The binder covered a largely helical surface of the UPF0145 protein SAMEA3545396_00653, together with a neighboring loop and a short stretch of strand. Phenylalanine, methionine and aliphatic side chains lay there among glutamines and aspartates. The binder was a 119-residue nanobody, numbered here sequentially along its chain, as is the target, rather than by an antibody scheme. All structures and binding outcomes were computed predictions, and none was measured.

Target sequence: MLLLNIDYIPDKKIEALGLVKGSVVQAKSFGKDFMSGMKNLVGGEVEAYTDLLIQARQIATKRMVDDAQGLGADAVLNIRYTSSSIMQGAAEVTVYGTAVRIVG

Starting design: DVQLVESGGGLVQAGGSLRLSCAASGFTFSDYSMYWGRQAPGKGREWVSGIDPDGNLHLYASSVKGRFTISRDNAKNTLYLQMNNLKPEDTALYYCAKLYSDDSDRFYWGQGTQVTVSS

The two are predicted to dock like this:
Amino acid sequence: MLLLNIDYIPDKKIEALGLVKGSVVQAKSFGKDFMSGMKNLVGGEVEAYTDLLIQARQIATKRMVDDAQGLGADAVLNIRYTSSSIMQGAAEVTVYGTAVRIVG
Amino acid sequence: DVQLVESGGGLVQAGGSLRLSCAASGFTFSDYSMYWGRQAPGKGREWVSGIDPDGNLHLYASSVKGRFTISRDNAKNTLYLQMNNLKPEDTALYYCAKLYSDDSDRFYWGQGTQVTVSS
């Protein structure tokens, strides 16, 4: 699956198949409680939060790719990542884009 | 009543492996992040690893990263810790932990399972 944040594929004709997205919900307390209890003793809090963000983006991206594969897509274009608070104690990492088929 | 029962500890040679289990009851296991902690003789309790409710996100203390793997089976209400390449420094009483609720900073702890790693 080709993944691009631009709205075309160089030298290719494309057919738009629709919007695709993937997300993962992360409990707000998960990383905070683990970090505040432990990382002061064994390592840096910033590194642990970075690891969680990397994992969340990877999972969300895979879910978007699975959605695109279900549509028969060859690529996902106009890819954007975002994160937001959805309620107290939780956050969401989302990726979305336009699934396309290469037709020529 | 929340109950957390650890098992799978024992005596093992350095470089060996153990798999710890934590049987959980008295709450909806799949709604909660779960954690492993340990306490070595003469030291305070330290966190080892954590896993989110769906099993998607994992955290490890730097001292165990790459050697230990946390996992969960929500159908069996069981938390696991696979410990590979064990070192004498890993000798400790290992505890399973659950947060009281989403808005609490307090944990339920199990009774622990002893892991002893000989040189």

At the start, binder Ser33, Tyr35 and Asp52 gathered around target Phe30, while framework Trp47 lay against target Phe34, Gly37 and Met38. Binder residues 56 to 59, in CDR2, spanned the surface from target Ile59 to Phe34, and framework Lys65 formed a salt bridge with target Asp51. Each trial edited the working design, meaning the best one so far.

The I51T variant, set against the starting design, was a weaker predicted binder. Ile51 in CDR2 had only grazed target Phe30, and with threonine the binder could not be placed reliably. So slight a contact did not explain the loss, though the isoleucine may have supported the nanobody's own fold.

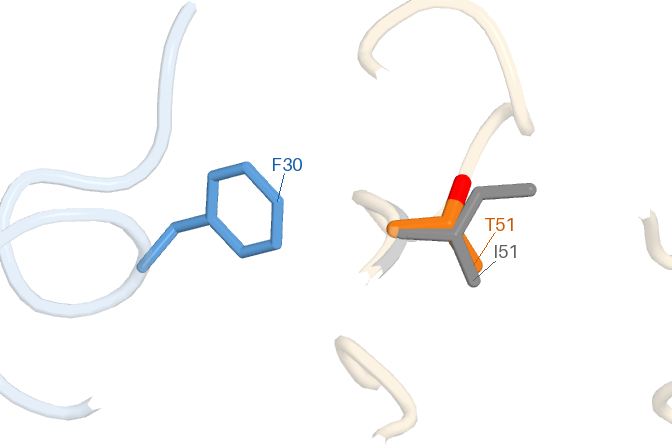
I51T is overlaid on the earlier pose near target Phe30, with the old side chain gray, the new one orange and target residues blue. Each close-up shows one of several predicted models, with close polar atoms joined by dashes; the text counts only contacts that most of the models share.

Y35M appeared to impair modelled binding. Tyr35 in CDR1 had rested against target Phe30 and Phe34 and hydrogen-bonded to the Phe30 backbone. Methionine offered neither a ring nor a hydroxyl, which may be why no dependable pose emerged.

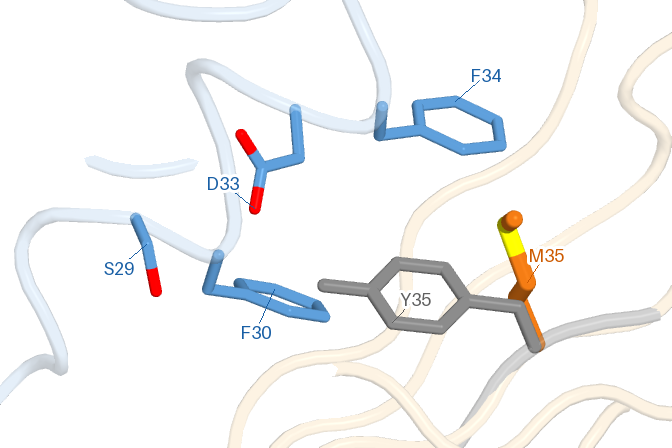
Y35M is overlaid on the earlier pose beside target Ser29, Phe30, Asp33 and Phe34.

With Y35F, predicted affinity worsened. Phenylalanine kept the ring that had met target Phe30 and Phe34, yet the binder's placement became uncertain. Since only the hydroxyl was removed, its bond to the target backbone probably mattered.

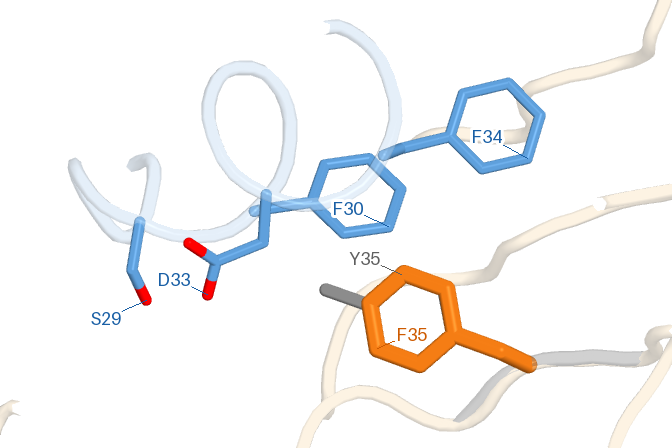
Y35F is superimposed on the earlier pose with target Ser29, Phe30, Asp33 and Phe34.

S33M rendered the binder less sticky toward the target in the prediction. Ser33 in CDR1 had sat against target Phe30, and the variant had no trustworthy pose. A long methionine may not have fitted where the small, polar serine had.

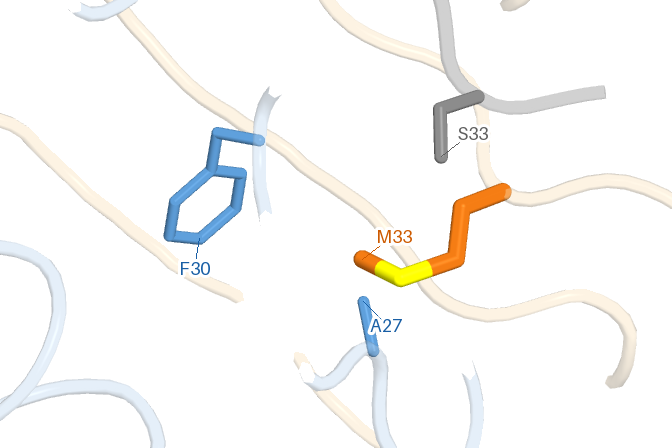
S33M is shown with target Ala27 and Phe30.

After Y35S, computed binding was tentatively reduced. Serine retained a hydroxyl, but was presumably too short to reach the target Phe30 backbone or cover Phe30 and Phe34 as tyrosine had. No pose was secure enough to check this, although the edits at this position together suggested a need for both ring and hydroxyl.

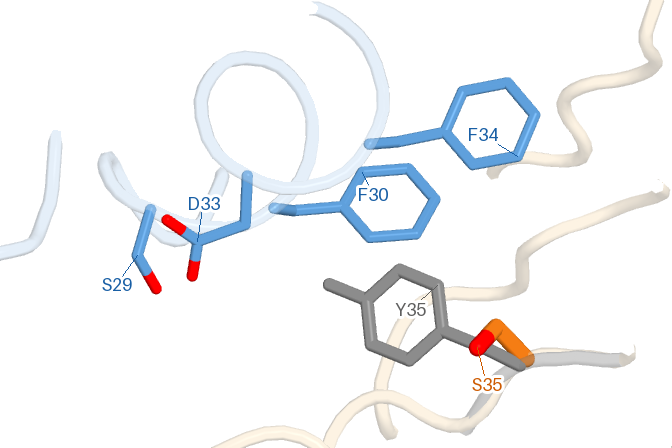
Y35S is laid onto the earlier pose among target Ser29, Phe30, Asp33 and Phe34.

L59A was unfavorable for predicted binding. Binder Leu59 had nestled among target Phe30, Phe34, Met35, Ala48 and Leu52, whereas the alanine variant found no clear placement. A lone methyl group probably left this hydrophobic patch unfilled.

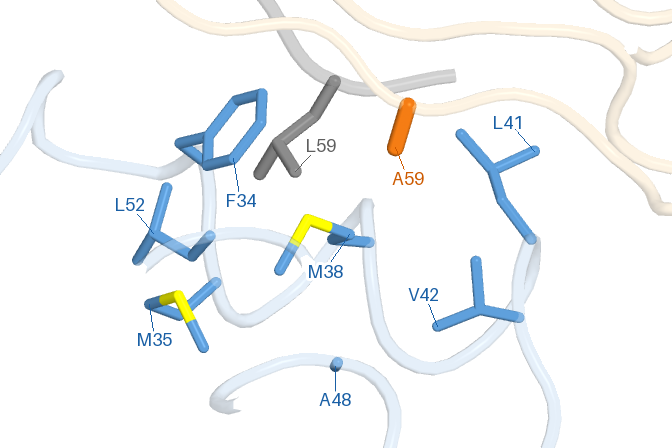
L59A is shown with target residues including Phe34, Met35, Met38, Ala48 and Leu52.

The N56W variant was expected to bind more weakly than the working design. Binder Asn56 had leaned on target Ile59. A nonpolar replacement could suit that neighbor, but tryptophan was perhaps too bulky, and there was no reliable pose to inspect.

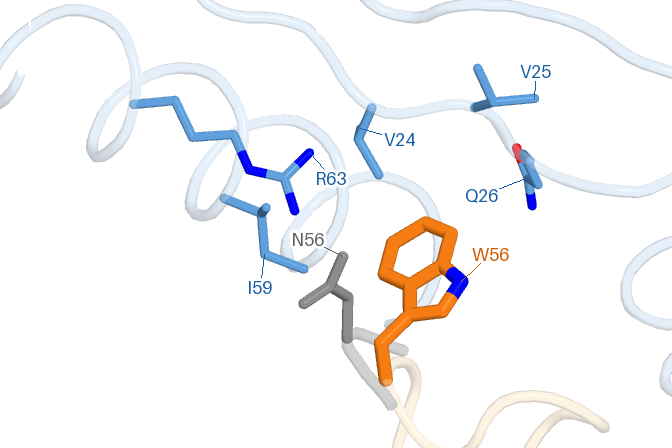
N56W is shown beside target Val24, Val25, Gln26, Ile59 and Arg63.

G50F appeared to weaken predicted binding. Gly50 in CDR2 had lain just within reach of target Phe30 and Phe34, and adding a ring left the pose unresolved, possibly through crowding. The starting design remained the working design.

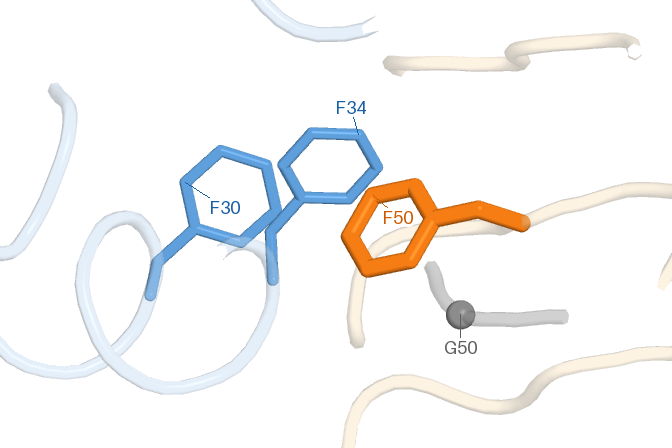
G50F is shown with target Phe30 and Phe34.

With N56L, predicted affinity improved. Where binder Asn56 had pressed against target Ile59, leucine made only light contact with Gln55, Ile59 and Arg63, so the contacts did not explain the gain. A moderately sized nonpolar residue may have been easier to bury than asparagine and easier to fit than tryptophan. N56L entered the working design.

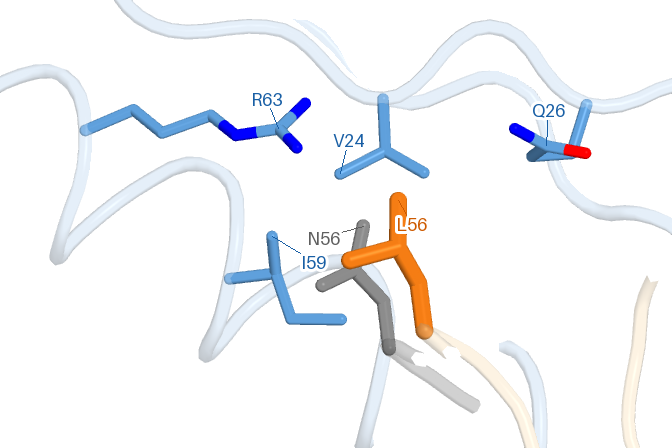
N56L is shown near target Val24, Gln26, Ile59 and Arg63.

L57F made the modelled binder stickier toward the target. Binder Leu57 had contacted target Gln26, Phe30 and Gln55, and phenylalanine kept those partners while adding Val24, Leu52, Ala56 and Ile59. The broader ring seemed to fill a mostly nonpolar space between the target's strand and helix. The edit was carried forward, giving N56L+L57F.

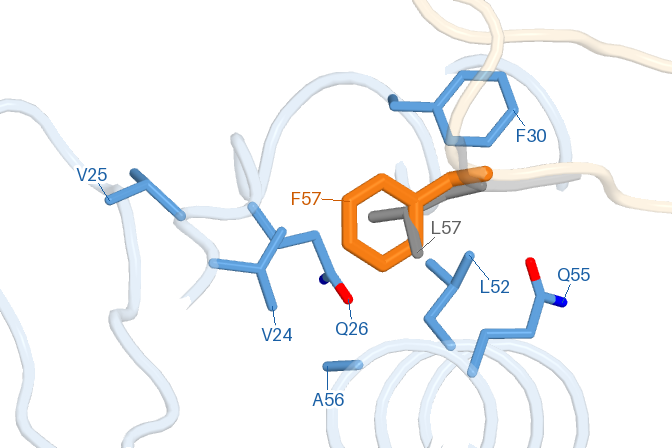
L57F is shown among target Val24, Val25, Gln26, Phe30, Leu52, Gln55 and Ala56.

After L99N, computed binding was tentatively improved. Leu99 in CDR3 had brushed target Asp33, and asparagine just as lightly met Gly31. New hydrogen bonds formed elsewhere, from binder Tyr35 to the backbone of target Gly31 and from binder Asp105 to that of target Asp33. The benefit was therefore probably indirect, with the polar residue letting its neighbors settle against the target. The working design became N56L+L57F+L99N.

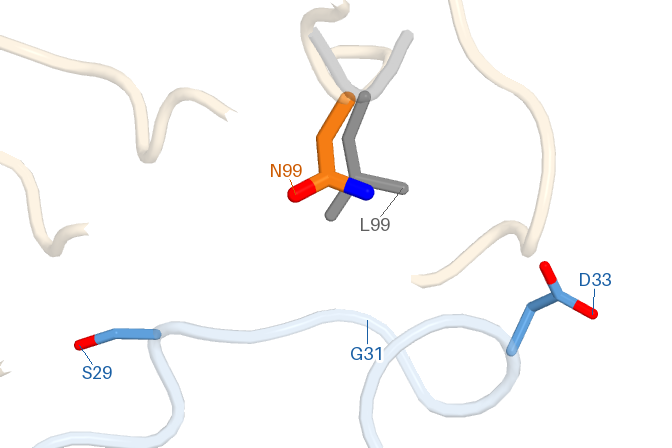
L99N is shown with target Ser29, Gly31 and Asp33.

G50T was strongly unfavorable for predicted binding. Threonine pressed on target Phe30, which glycine had only skimmed, and the binder shifted. Binder Trp47 gained contact with target Met38 but lost its hydrogen bond to Asp33, while binder Tyr35 lost both its contact with Phe30 and its bond to Gly31. Taken with G50F, this suggested that position 50 had little room for a side chain, and glycine stayed.

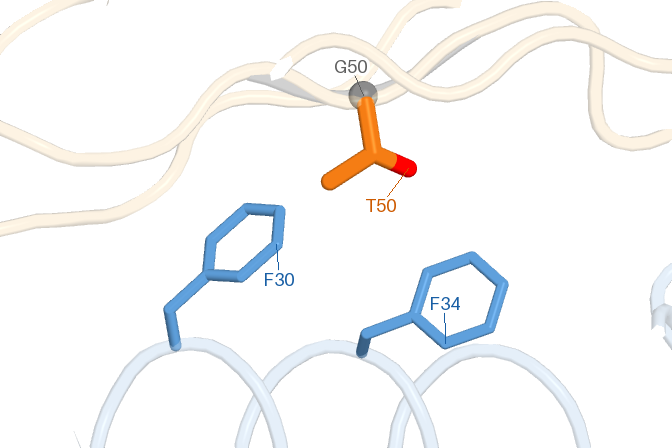
G50T is shown near target Phe30 and Phe34, with the old binder laid onto the new pose.

The F57L variant, set against the working design, was a far weaker predicted binder. Restoring leucine kept contact with target Gln26, Leu52 and Gln55 but gave up Val24, Phe30, Ala56 and Ile59. Binder Trp47 and Asp105 also lost their hydrogen bonds to target Asp33. A new Trp47 contact with target Gly37 and a bond from binder His58 to target Gln55 evidently did not compensate. Phe57 was retained, its ring apparently steadying the wider interface.

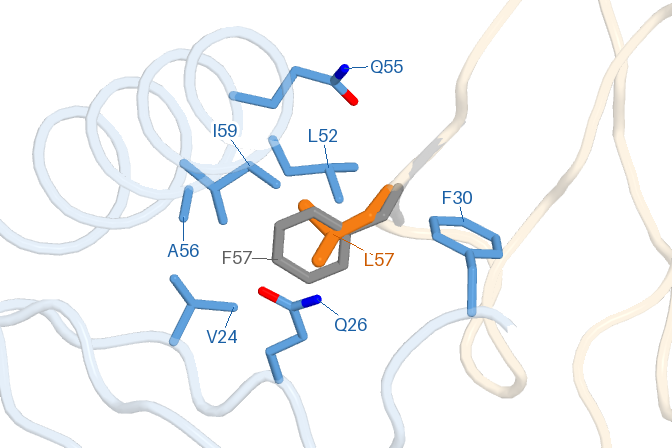
F57L is shown among target Val24, Gln26, Phe30, Leu52, Gln55, Ala56 and Ile59.

Y35V appeared to impair modelled binding severely. The short, nonpolar valine still touched target Phe34, but lost tyrosine's contact with Phe30 and its bond to the Gly31 backbone. The binder moved, bringing its framework Arg45 and Glu46 to target Val42 and taking its Trp47 and Leu59 off target Phe34. Tyrosine, which was kept, thus seemed to help fix the binder's orientation.

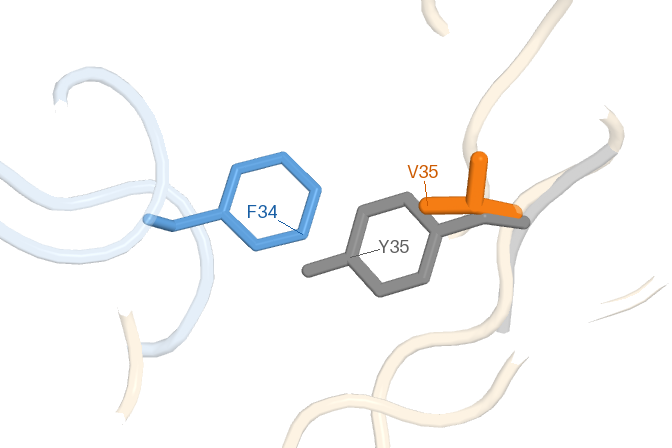
Y35V is shown beside target Phe34, with the old binder superimposed on the new pose.

With S33N, predicted affinity worsened. In the working design, binder Ser33 had touched target Phe30 and hydrogen-bonded to the Ser29 backbone. Asparagine kept the Phe30 contact but bonded to target Asp33 instead. In the altered pose, binder Trp47 traded its bond to Asp33 for contacts with target Gly37 and Met38, binder Tyr35 lost its bond to Gly31, and binder Leu59 left Met35. As with methionine, a larger residue seemed to fit poorly, and serine stayed.

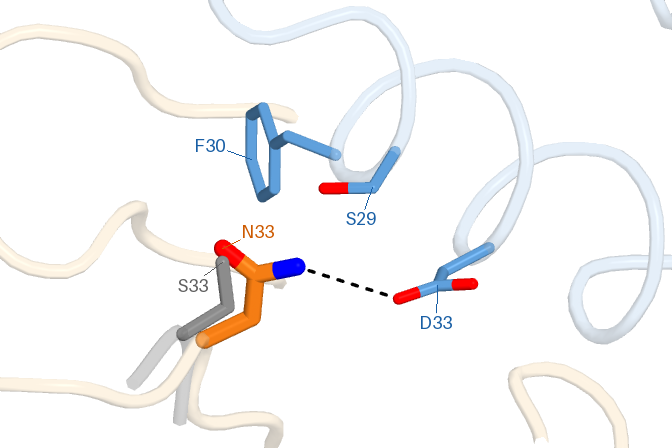
S33N is shown with target Ser29, Phe30 and Asp33.

L59A, now made in the N56L+L57F+L99N background, was strongly unfavorable for computed binding. Binder Leu59 had reached target Phe30, Phe34, Met35, Met38, Ala48, Asp51 and Leu52, of which alanine kept only Phe34. The binder slid into another pose, where its Asp103 gained a salt bridge with target Lys32 but its Tyr35 let go of target Phe30 and Gly31. This supported reading Leu59 as a hydrophobic anchor, and the edit was dropped.

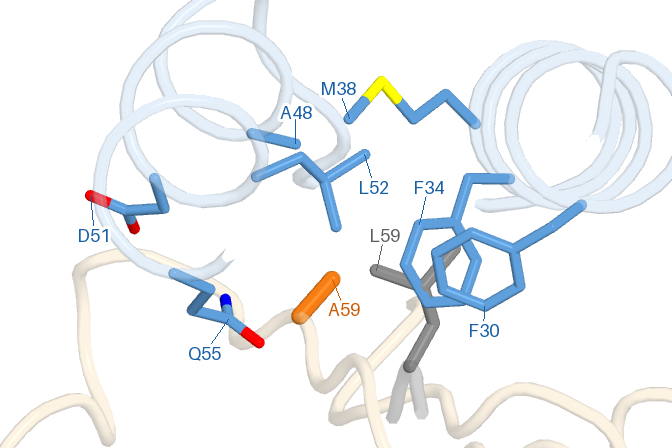
L59A is shown among target Phe30, Phe34, Met38, Ala48, Asp51, Leu52 and Gln55.

The best design in the series was N56L+L57F+L99N. It was predicted to bind far better than the start, and its interface was modelled with moderate confidence.

Final design: DVQLVESGGGLVQAGGSLRLSCAASGFTFSDYSMYWGRQAPGKGREWVSGIDPDGLFHLYASSVKGRFTISRDNAKNTLYLQMNNLKPEDTALYYCAKNYSDDSDRFYWGQGTQVTVSS

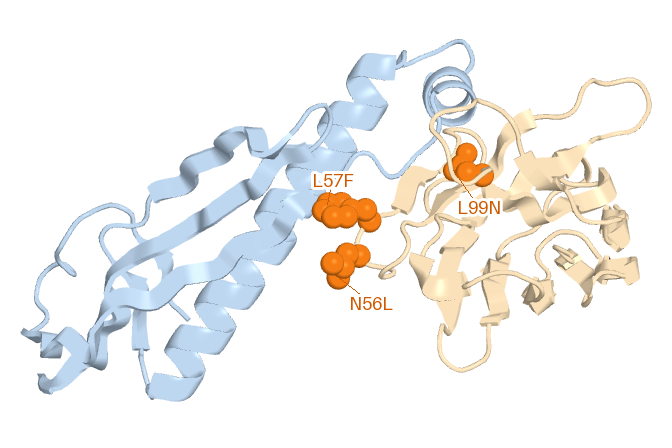
The whole final complex is shown with the target pale blue, the binder pale orange and the side chains that differ from the start as orange spheres.

The predictions favored a binder whose CDR2 supplied a hydrophobic core, with leucine at 59 among target Phe30, Phe34, Met35 and Leu52, and phenylalanine at 57 spanning target Val24 and the helix bearing Ala56 and Ile59. They also favored tyrosine at binder position 35, offering both a ring for the target's phenylalanines and a hydroxyl for its loop backbone. At the binder's lightly contacting positions, leucine was preferred at 56 and asparagine at 99. Binder Trp47 and Asp105 held target Asp33, His58 bonded through its backbone to target Gln55, and Lys65 paired with target Asp51, though no edit tested these residues.

The predictions disfavored enlarging binder Gly50 or Ser33, shrinking Phe57 or Leu59, replacing Tyr35, and placing tryptophan at 56 or threonine at 51. New contacts gained in a shifted pose did not make up for loosening the binder's hold around target Phe30 and Gly31.